# Mutations in a nanobody directed at IscX

The starting design was a 120-residue nanobody (VHH) that could not be placed reliably on its target, the Fe-S cluster assembly protein IscX from Bacteroidota. All structures and binding effects described here were computed, and none were measured.

Target sequence: MNHFEPPIKWSDHEDVAMALYEKFGDDFTEAKIYRIRFTELIDWVLSLPNFEGTREQANEGHLEQIQAKWVYEWRDNQ

Starting design: QLQLVESGGGLVQPGGSLRLSCEASGFTVSLYNMGWYRQAPGKQRELVAYIYRDGSIIYADSVKGRFTISRDNAKNTVYLQMNSLRPEDTAIYYCAKGSIKGGPGNPAYWGKGTPVTVSS

Co-folded model of the target and the binder:
Amino acid sequence: MNHFEPPIKWSDHEDVAMALYEKFGDDFTEAKIYRIRFTELIDWVLSLPNFEGTREQANEGHLEQIQAKWVYEWRDNQ
Amino acid sequence: QLQLVESGGGLVQPGGSLRLSCEASGFTVSLYNMGWYRQAPGKQRELVAYIYRDGSIIYADSVKGRFTISRDNAKNTVYLQMNSLRPEDTAIYYCAKGSIKGGPGNPAYWGKGTPVTVSS
């Protein structure tokens, strides 16, 4: 069986959030996560390893879900 | 929404085999640490087997050589192959999604469980 990292897309809110928590760790608390500007959040998601998506595919619904799931990942690791 | 659904439990005679399945939805199994745990009546829930994101595996001493954890990324499913079953293996078996910092002792999310009874 070939080894591969499965791609993650804008709709994979939990997987994107996990990747963001893994990258930023506890430096981003709940309040900080919700204050991130969407333009910055988009740049960070586009830079994630194995992310397959474009800037044009980003929308507020995806970004809000990603922020919410990122807070859950942070909480799950406290 | 995250969901873990265990299946494959049941009644089996000592020395028999069962394969438990844990189908995940809402996240991609291969990106996370995953584990199997069990809880016998009146006892604390204990680790059985744990597979790290990088593929490394640990087992409880009581099941080494008899149980095998694996995953199938195409099915988004984690398995527990249980061979040479003993009455002491009787328990409710739970699948769990690991947390990055908590390790095997502190999983982030639990399935509903599937009962296994090993009896004559």

Residues are numbered sequentially along each chain, not by an antibody scheme. Each candidate was built on the running best, initially the starting design, and compared with it.

## Candidate 1: Y32H and S99T

Y32H in CDR1 with S99T in CDR3 was predicted to impair binding, and the pair was dropped. Neither this candidate nor the starting design had a dependable placement, so contacts could not explain the loss.

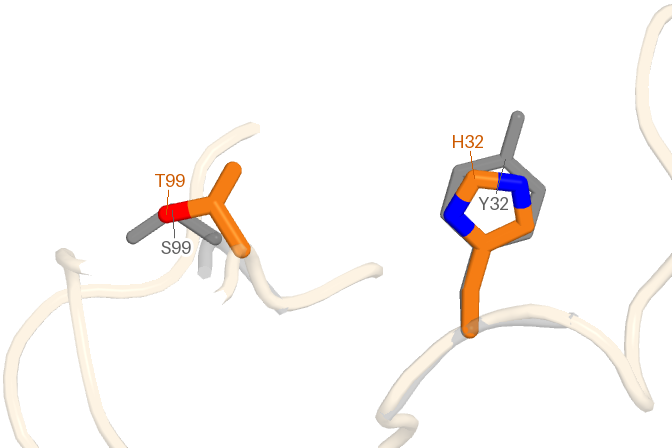
Y32H and S99T, with the old binder laid onto the new pose, old side chains in gray and new ones in orange; target residues, blue in other close-ups, are too distant to appear. The close-ups each come from a single predicted structure, whose polar contacts are dashed; the text follows the consensus of the predictions, so the two can differ.

## Candidate 2: F27H and K101H

Versus the running best, the variant with F27H in CDR1 and K101H in CDR3 was the weaker predicted binder. Its position was also uncertain, leaving the cause unknown. Neither mutation was kept.

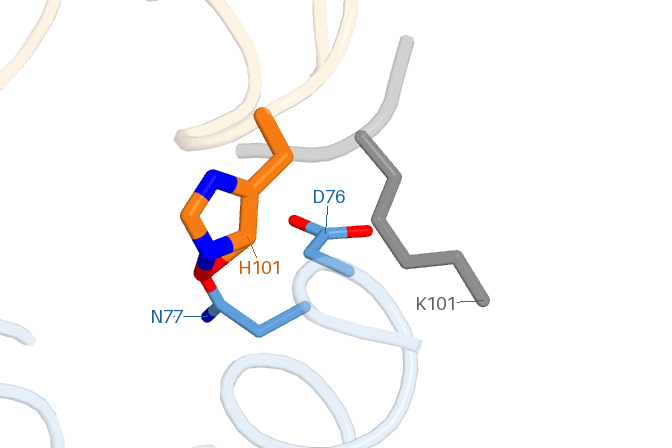
K101H near target D76 and N77, with the old binder laid onto the new pose.

## Candidate 3: Y32F

For Y32F, the predicted advantage went to the running best. Removing the tyrosine hydroxyl left the binding mode unresolved, with no contacts to interpret, and the starting design stayed.

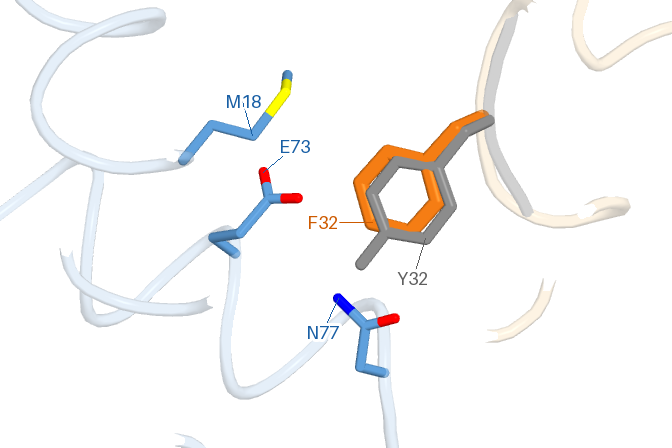
Y32F near target M18, E73 and N77, with the old binder laid onto the new pose.

## Candidate 4: Y32R

Y32R was predicted to improve binding and was carried forward. The nanobody now took up a defined position, in which R32 formed salt bridges with target E14 and E73 and lay against target M18, all helical residues.

Arginine can rest its long aliphatic stem on methionine while its charged tip reaches carboxylates. That combination, which tyrosine, phenylalanine and histidine lack, probably explained the gain.

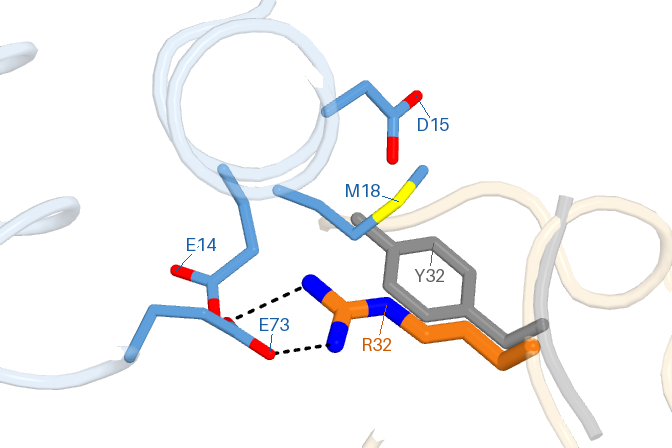
Y32R with target E14, D15, M18 and E73.

## Candidate 5: S99R and I100R

The CDR3 variant with S99R and I100R was predicted to bind far more weakly than the running best and was discarded. S99 had only grazed target D76 and N77. I100 had packed against target M18, Y21, E22 and E73, with a backbone hydrogen bond to target N77.

With both arginines, the placement became uncertain. Disrupted packing at position 100 was a plausible cause, although this pair did not separate the two effects.

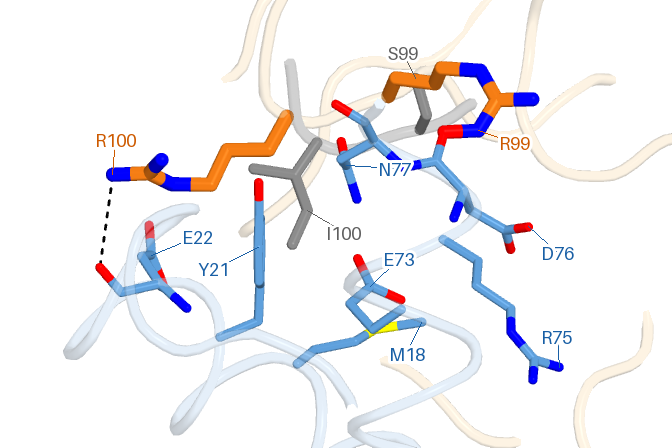
S99R and I100R with target M18, Y21, E22, E73, R75, D76 and N77.

## Candidate 6: S30G and I100L

For S30G with I100L, the computed comparison favored the running best, which was retained. S30 in CDR1 had lightly touched target P6, while I100 had occupied the patch around target M18 and Y21. The variant had no reliable placement. Glycine may have loosened CDR1, or leucine may have fitted poorly in this background, but neither was tested alone.

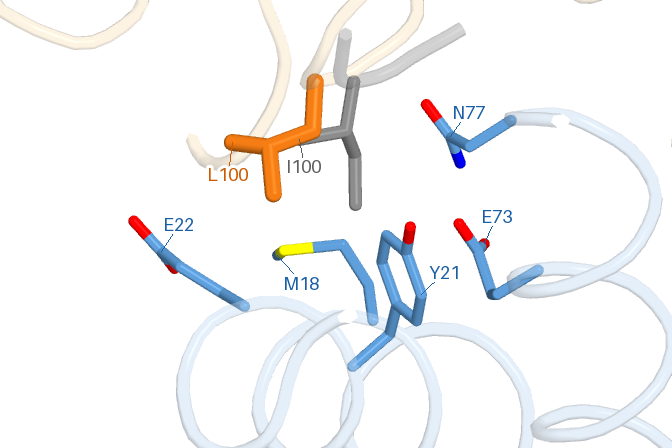
I100L with target M18, Y21, E22, E73 and N77.

## Candidate 7: I100R

I100R alone caused a large predicted impairment and was dropped. The isoleucine's packing and its backbone bond to target N77 gave way to an unresolved binding mode. Despite the nearby target E22 and E73, this position appeared to need an uncharged side chain against the nonpolar surfaces of target M18 and Y21.

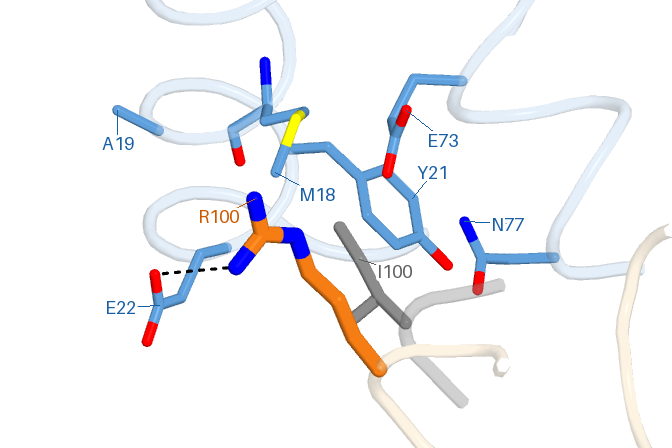
I100R with target M18, A19, Y21, E22, E73 and N77.

## Candidate 8: G102K and A108S

Versus the running best, the CDR3 variant with G102K and A108S was a much stronger predicted binder, and both mutations joined Y32R. G102 had only brushed target N77, whereas K102 hydrogen-bonded to the backbone of target D76. Position 108 remained in marginal contact with target D76, and binder S99 gained a hydrogen bond to target N77.

Lysine's reach and positive charge plausibly suited this acidic helix end, but the gain could be assigned only to the pair.

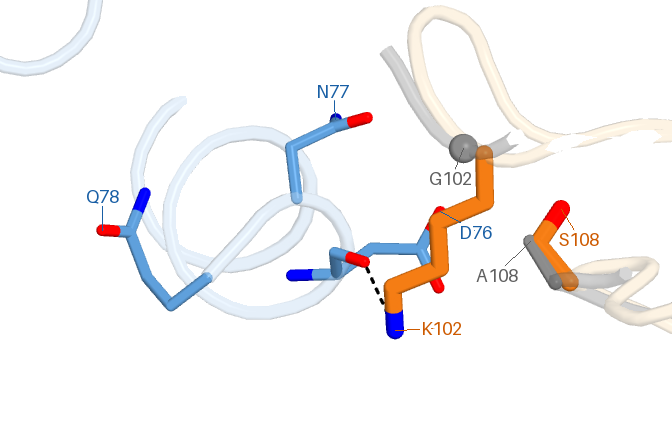
G102K and A108S with target D76, N77 and Q78.

## Candidate 9: L31M and R32L

For L31M with R32L in CDR1, the running best held a wide predicted advantage and was retained. L31 had rested on target E5, P6, D15 and M18. R32 had packed against target M18 and formed a salt bridge with target E73. The variant could not be placed with confidence. Leucine cannot form that salt bridge, a likely liability, although L31M may also have contributed.

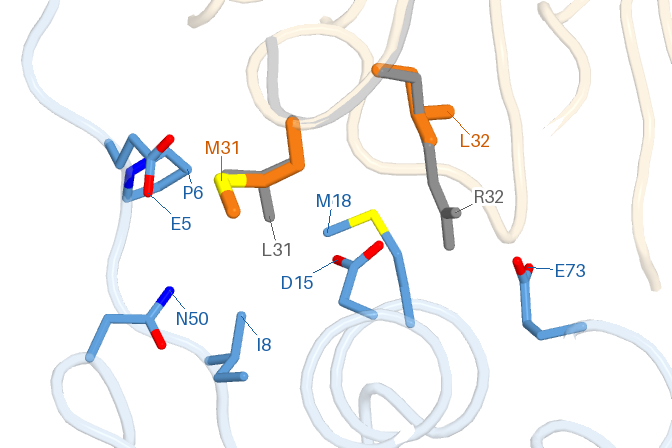
L31M and R32L laid onto the earlier pose, with target E5, P6, I8, D15, M18, N50 and E73.

## Candidate 10: S99F and I100Y

S99F with I100Y was predicted to impair binding severely and was not kept. F99 lay against target D76, replacing the serine's hydrogen bond to target N77. Y100 kept the isoleucine's contacts with target M18 and Y21, exchanged target E73 for E22, and made a backbone hydrogen bond to target N77.

Elsewhere, binder K102 gained a hydrogen bond to the backbone of target Q78. However, target E14 lost both its packing with binder F27 and its salt bridge with binder K97, and binder K101 no longer packed against target N77. The two bulky rings may have shifted the nanobody at the expense of these contacts.

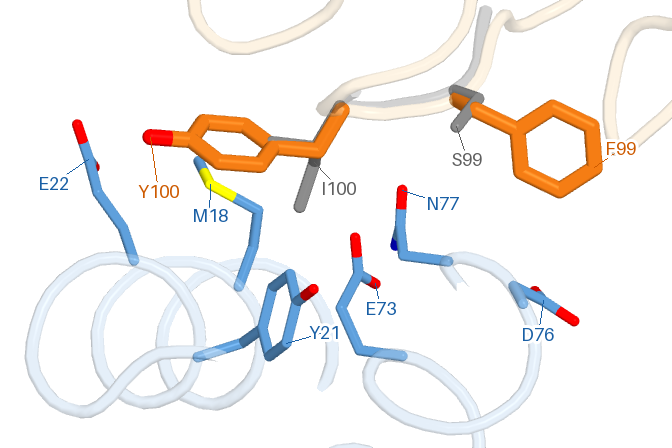
S99F and I100Y with target M18, Y21, E22, E73, D76 and N77.

## Candidate 11: S99N

The S99N variant was a weaker predicted binder than the running best and was set aside. Serine had hydrogen-bonded to target N77, which asparagine scarcely reached. Although also polar, the larger amide probably had a less suitable geometry for that bond.

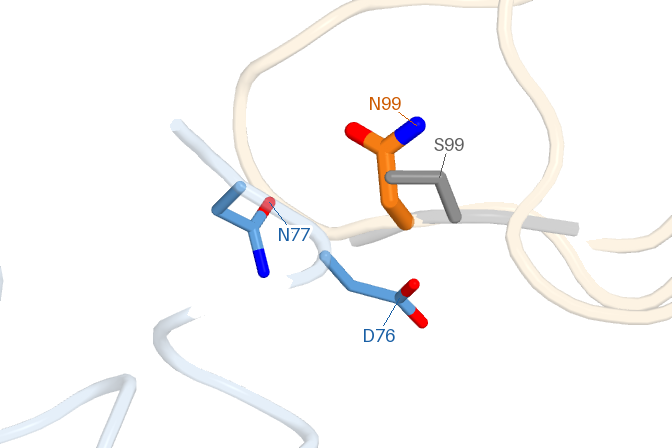
S99N with target D76 and N77.

## Candidate 12: R32N

For R32N, the prediction strongly favored the running best, so arginine stayed. Its contacts with target M18 and E73 gave way to an uncertain placement. Asparagine is short and neutral, and this single mutation supported the inference that position 32 needed reach and positive charge.

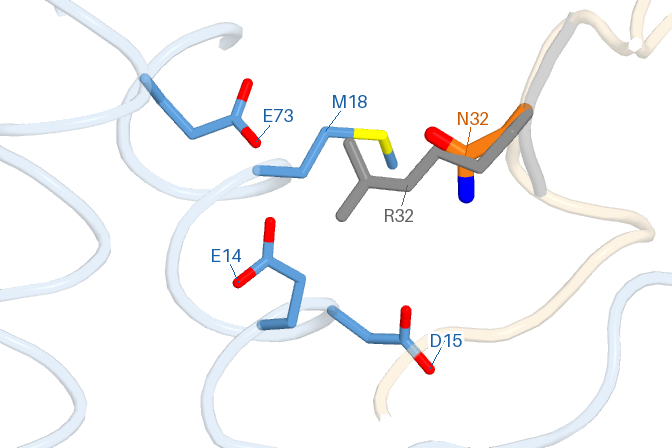
R32N laid onto the earlier pose, with target E14, D15, M18 and E73.

## Candidate 13: G26Y and F27R

G26Y with F27R in CDR1 brought a large predicted impairment and was discarded. G26 had skimmed target E14 and F27 had packed against it, while the variant had no settled position. Losing the flexible glycine or the aromatic ring may have distorted CDR1, outweighing any attraction between arginine and the nearby acids.

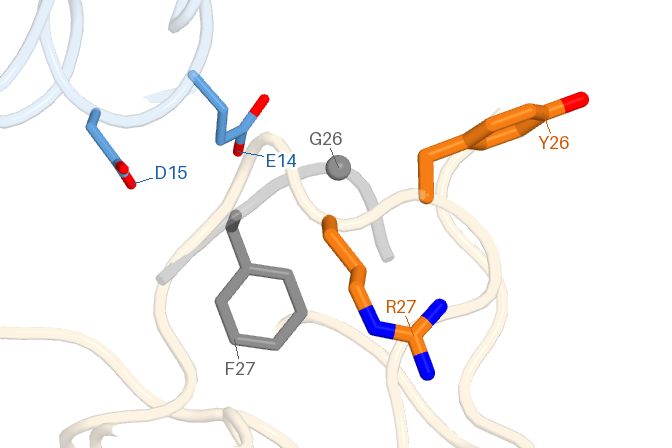
G26Y and F27R laid onto the earlier pose, with target E14 and D15.

## Candidate 14: I100R

Versus the running best, which now included K102 and S108, the I100R variant was again a far weaker predicted binder and was dropped. I100 had packed against target M18, Y21 and E73, and with arginine the placement was again unreliable. The newer CDR3 mutations apparently did not compensate for disturbing that packing.

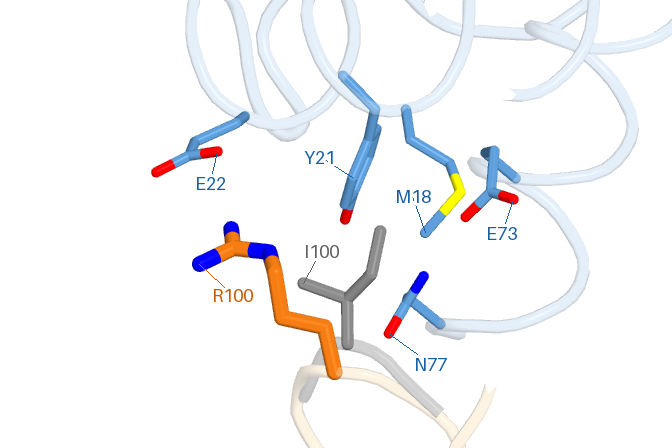
I100R with target M18, Y21, E22, E73 and N77.

## Candidate 15: S99T and I100L

For S99T with I100L, the predicted advantage went to the variant, which became the running best. T99 packed against target D76 in place of the serine's hydrogen bond to target N77. L100 kept contact with target Y21, traded target M18 and E73 for E22, and made a backbone hydrogen bond to target N77. Binder K101 and S108 gained packing against target D26 and D76, respectively, while binder K97 lost its salt bridge with target E14.

These modest changes in shape probably seated CDR3 better. Each mutation had appeared earlier in a losing pair, suggesting that the partner mutation or the background mattered.

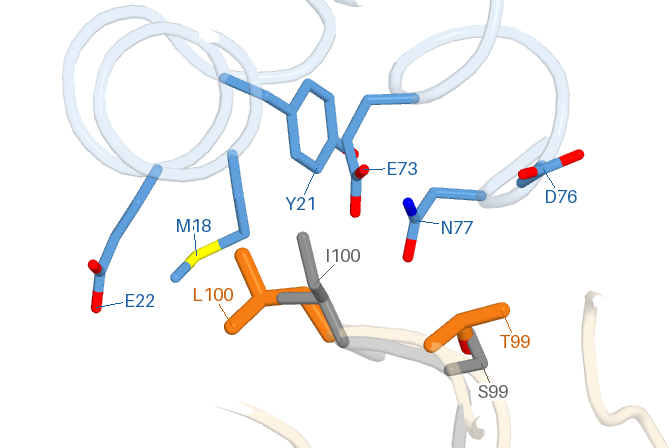
S99T and I100L with target M18, Y21, E22, E73, D76 and N77.

## Candidate 16: S108Y

S108Y was predicted to impair binding greatly and was not kept. Tyrosine lay against target D76, as serine had. Binder K97 regained its salt bridge with target E14, but binder K101 lost its packing against target D26. The ring may have displaced CDR3, although the contacts did not fully explain so large a loss.

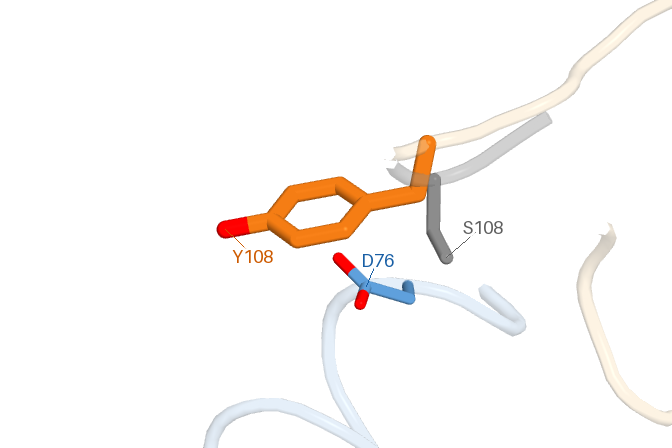
S108Y with target D76.

## Final design: Y32R, S99T, I100L, G102K and A108S

Candidate 15 was the best overall, with a confidently modelled interface and far better predicted binding than the starting design.

Final sequence: QLQLVESGGGLVQPGGSLRLSCEASGFTVSLRNMGWYRQAPGKQRELVAYIYRDGSIIYADSVKGRFTISRDNAKNTVYLQMNSLRPEDTAIYYCAKGTLKKGPGNPSYWGKGTPVTVSS

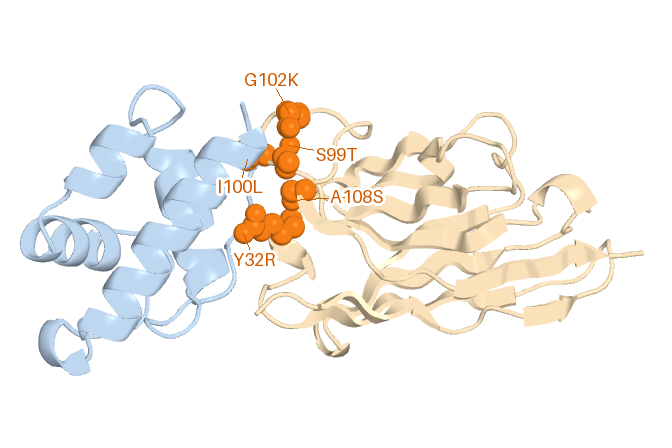
The final complex, with the target in pale blue, the binder in pale orange and the side chains that differ from the start as orange spheres.

## What the predictions favored against IscX

On this acidic surface, the predictions favored positive charge at specific positions. The clearest was binder R32, which bridged target E14 and E73, hydrogen-bonded to the E14 backbone and packed against target M18. Binder R53 in CDR2 and K101 formed further salt bridges with target E22 and D26, respectively. Binder L2 rested on target E14, while binder T28 and L31 engaged target P6 and D15. None of these supporting positions was tested alone.

In CDR3, the favored arrangement was an aliphatic residue at 100 against target Y21, small hydroxyl-bearing residues at 99 and 108 beside target D76, and lysine at 102 reaching that residue's backbone.

The predictions argued against replacing R32, putting arginine at 100, or introducing asparagine at 99. They also disfavored aromatic bulk at 108 or at 99 and 100 together, and the joint replacement of binder G26 and F27. A nearby acid on the target was not, by itself, a reason to add arginine.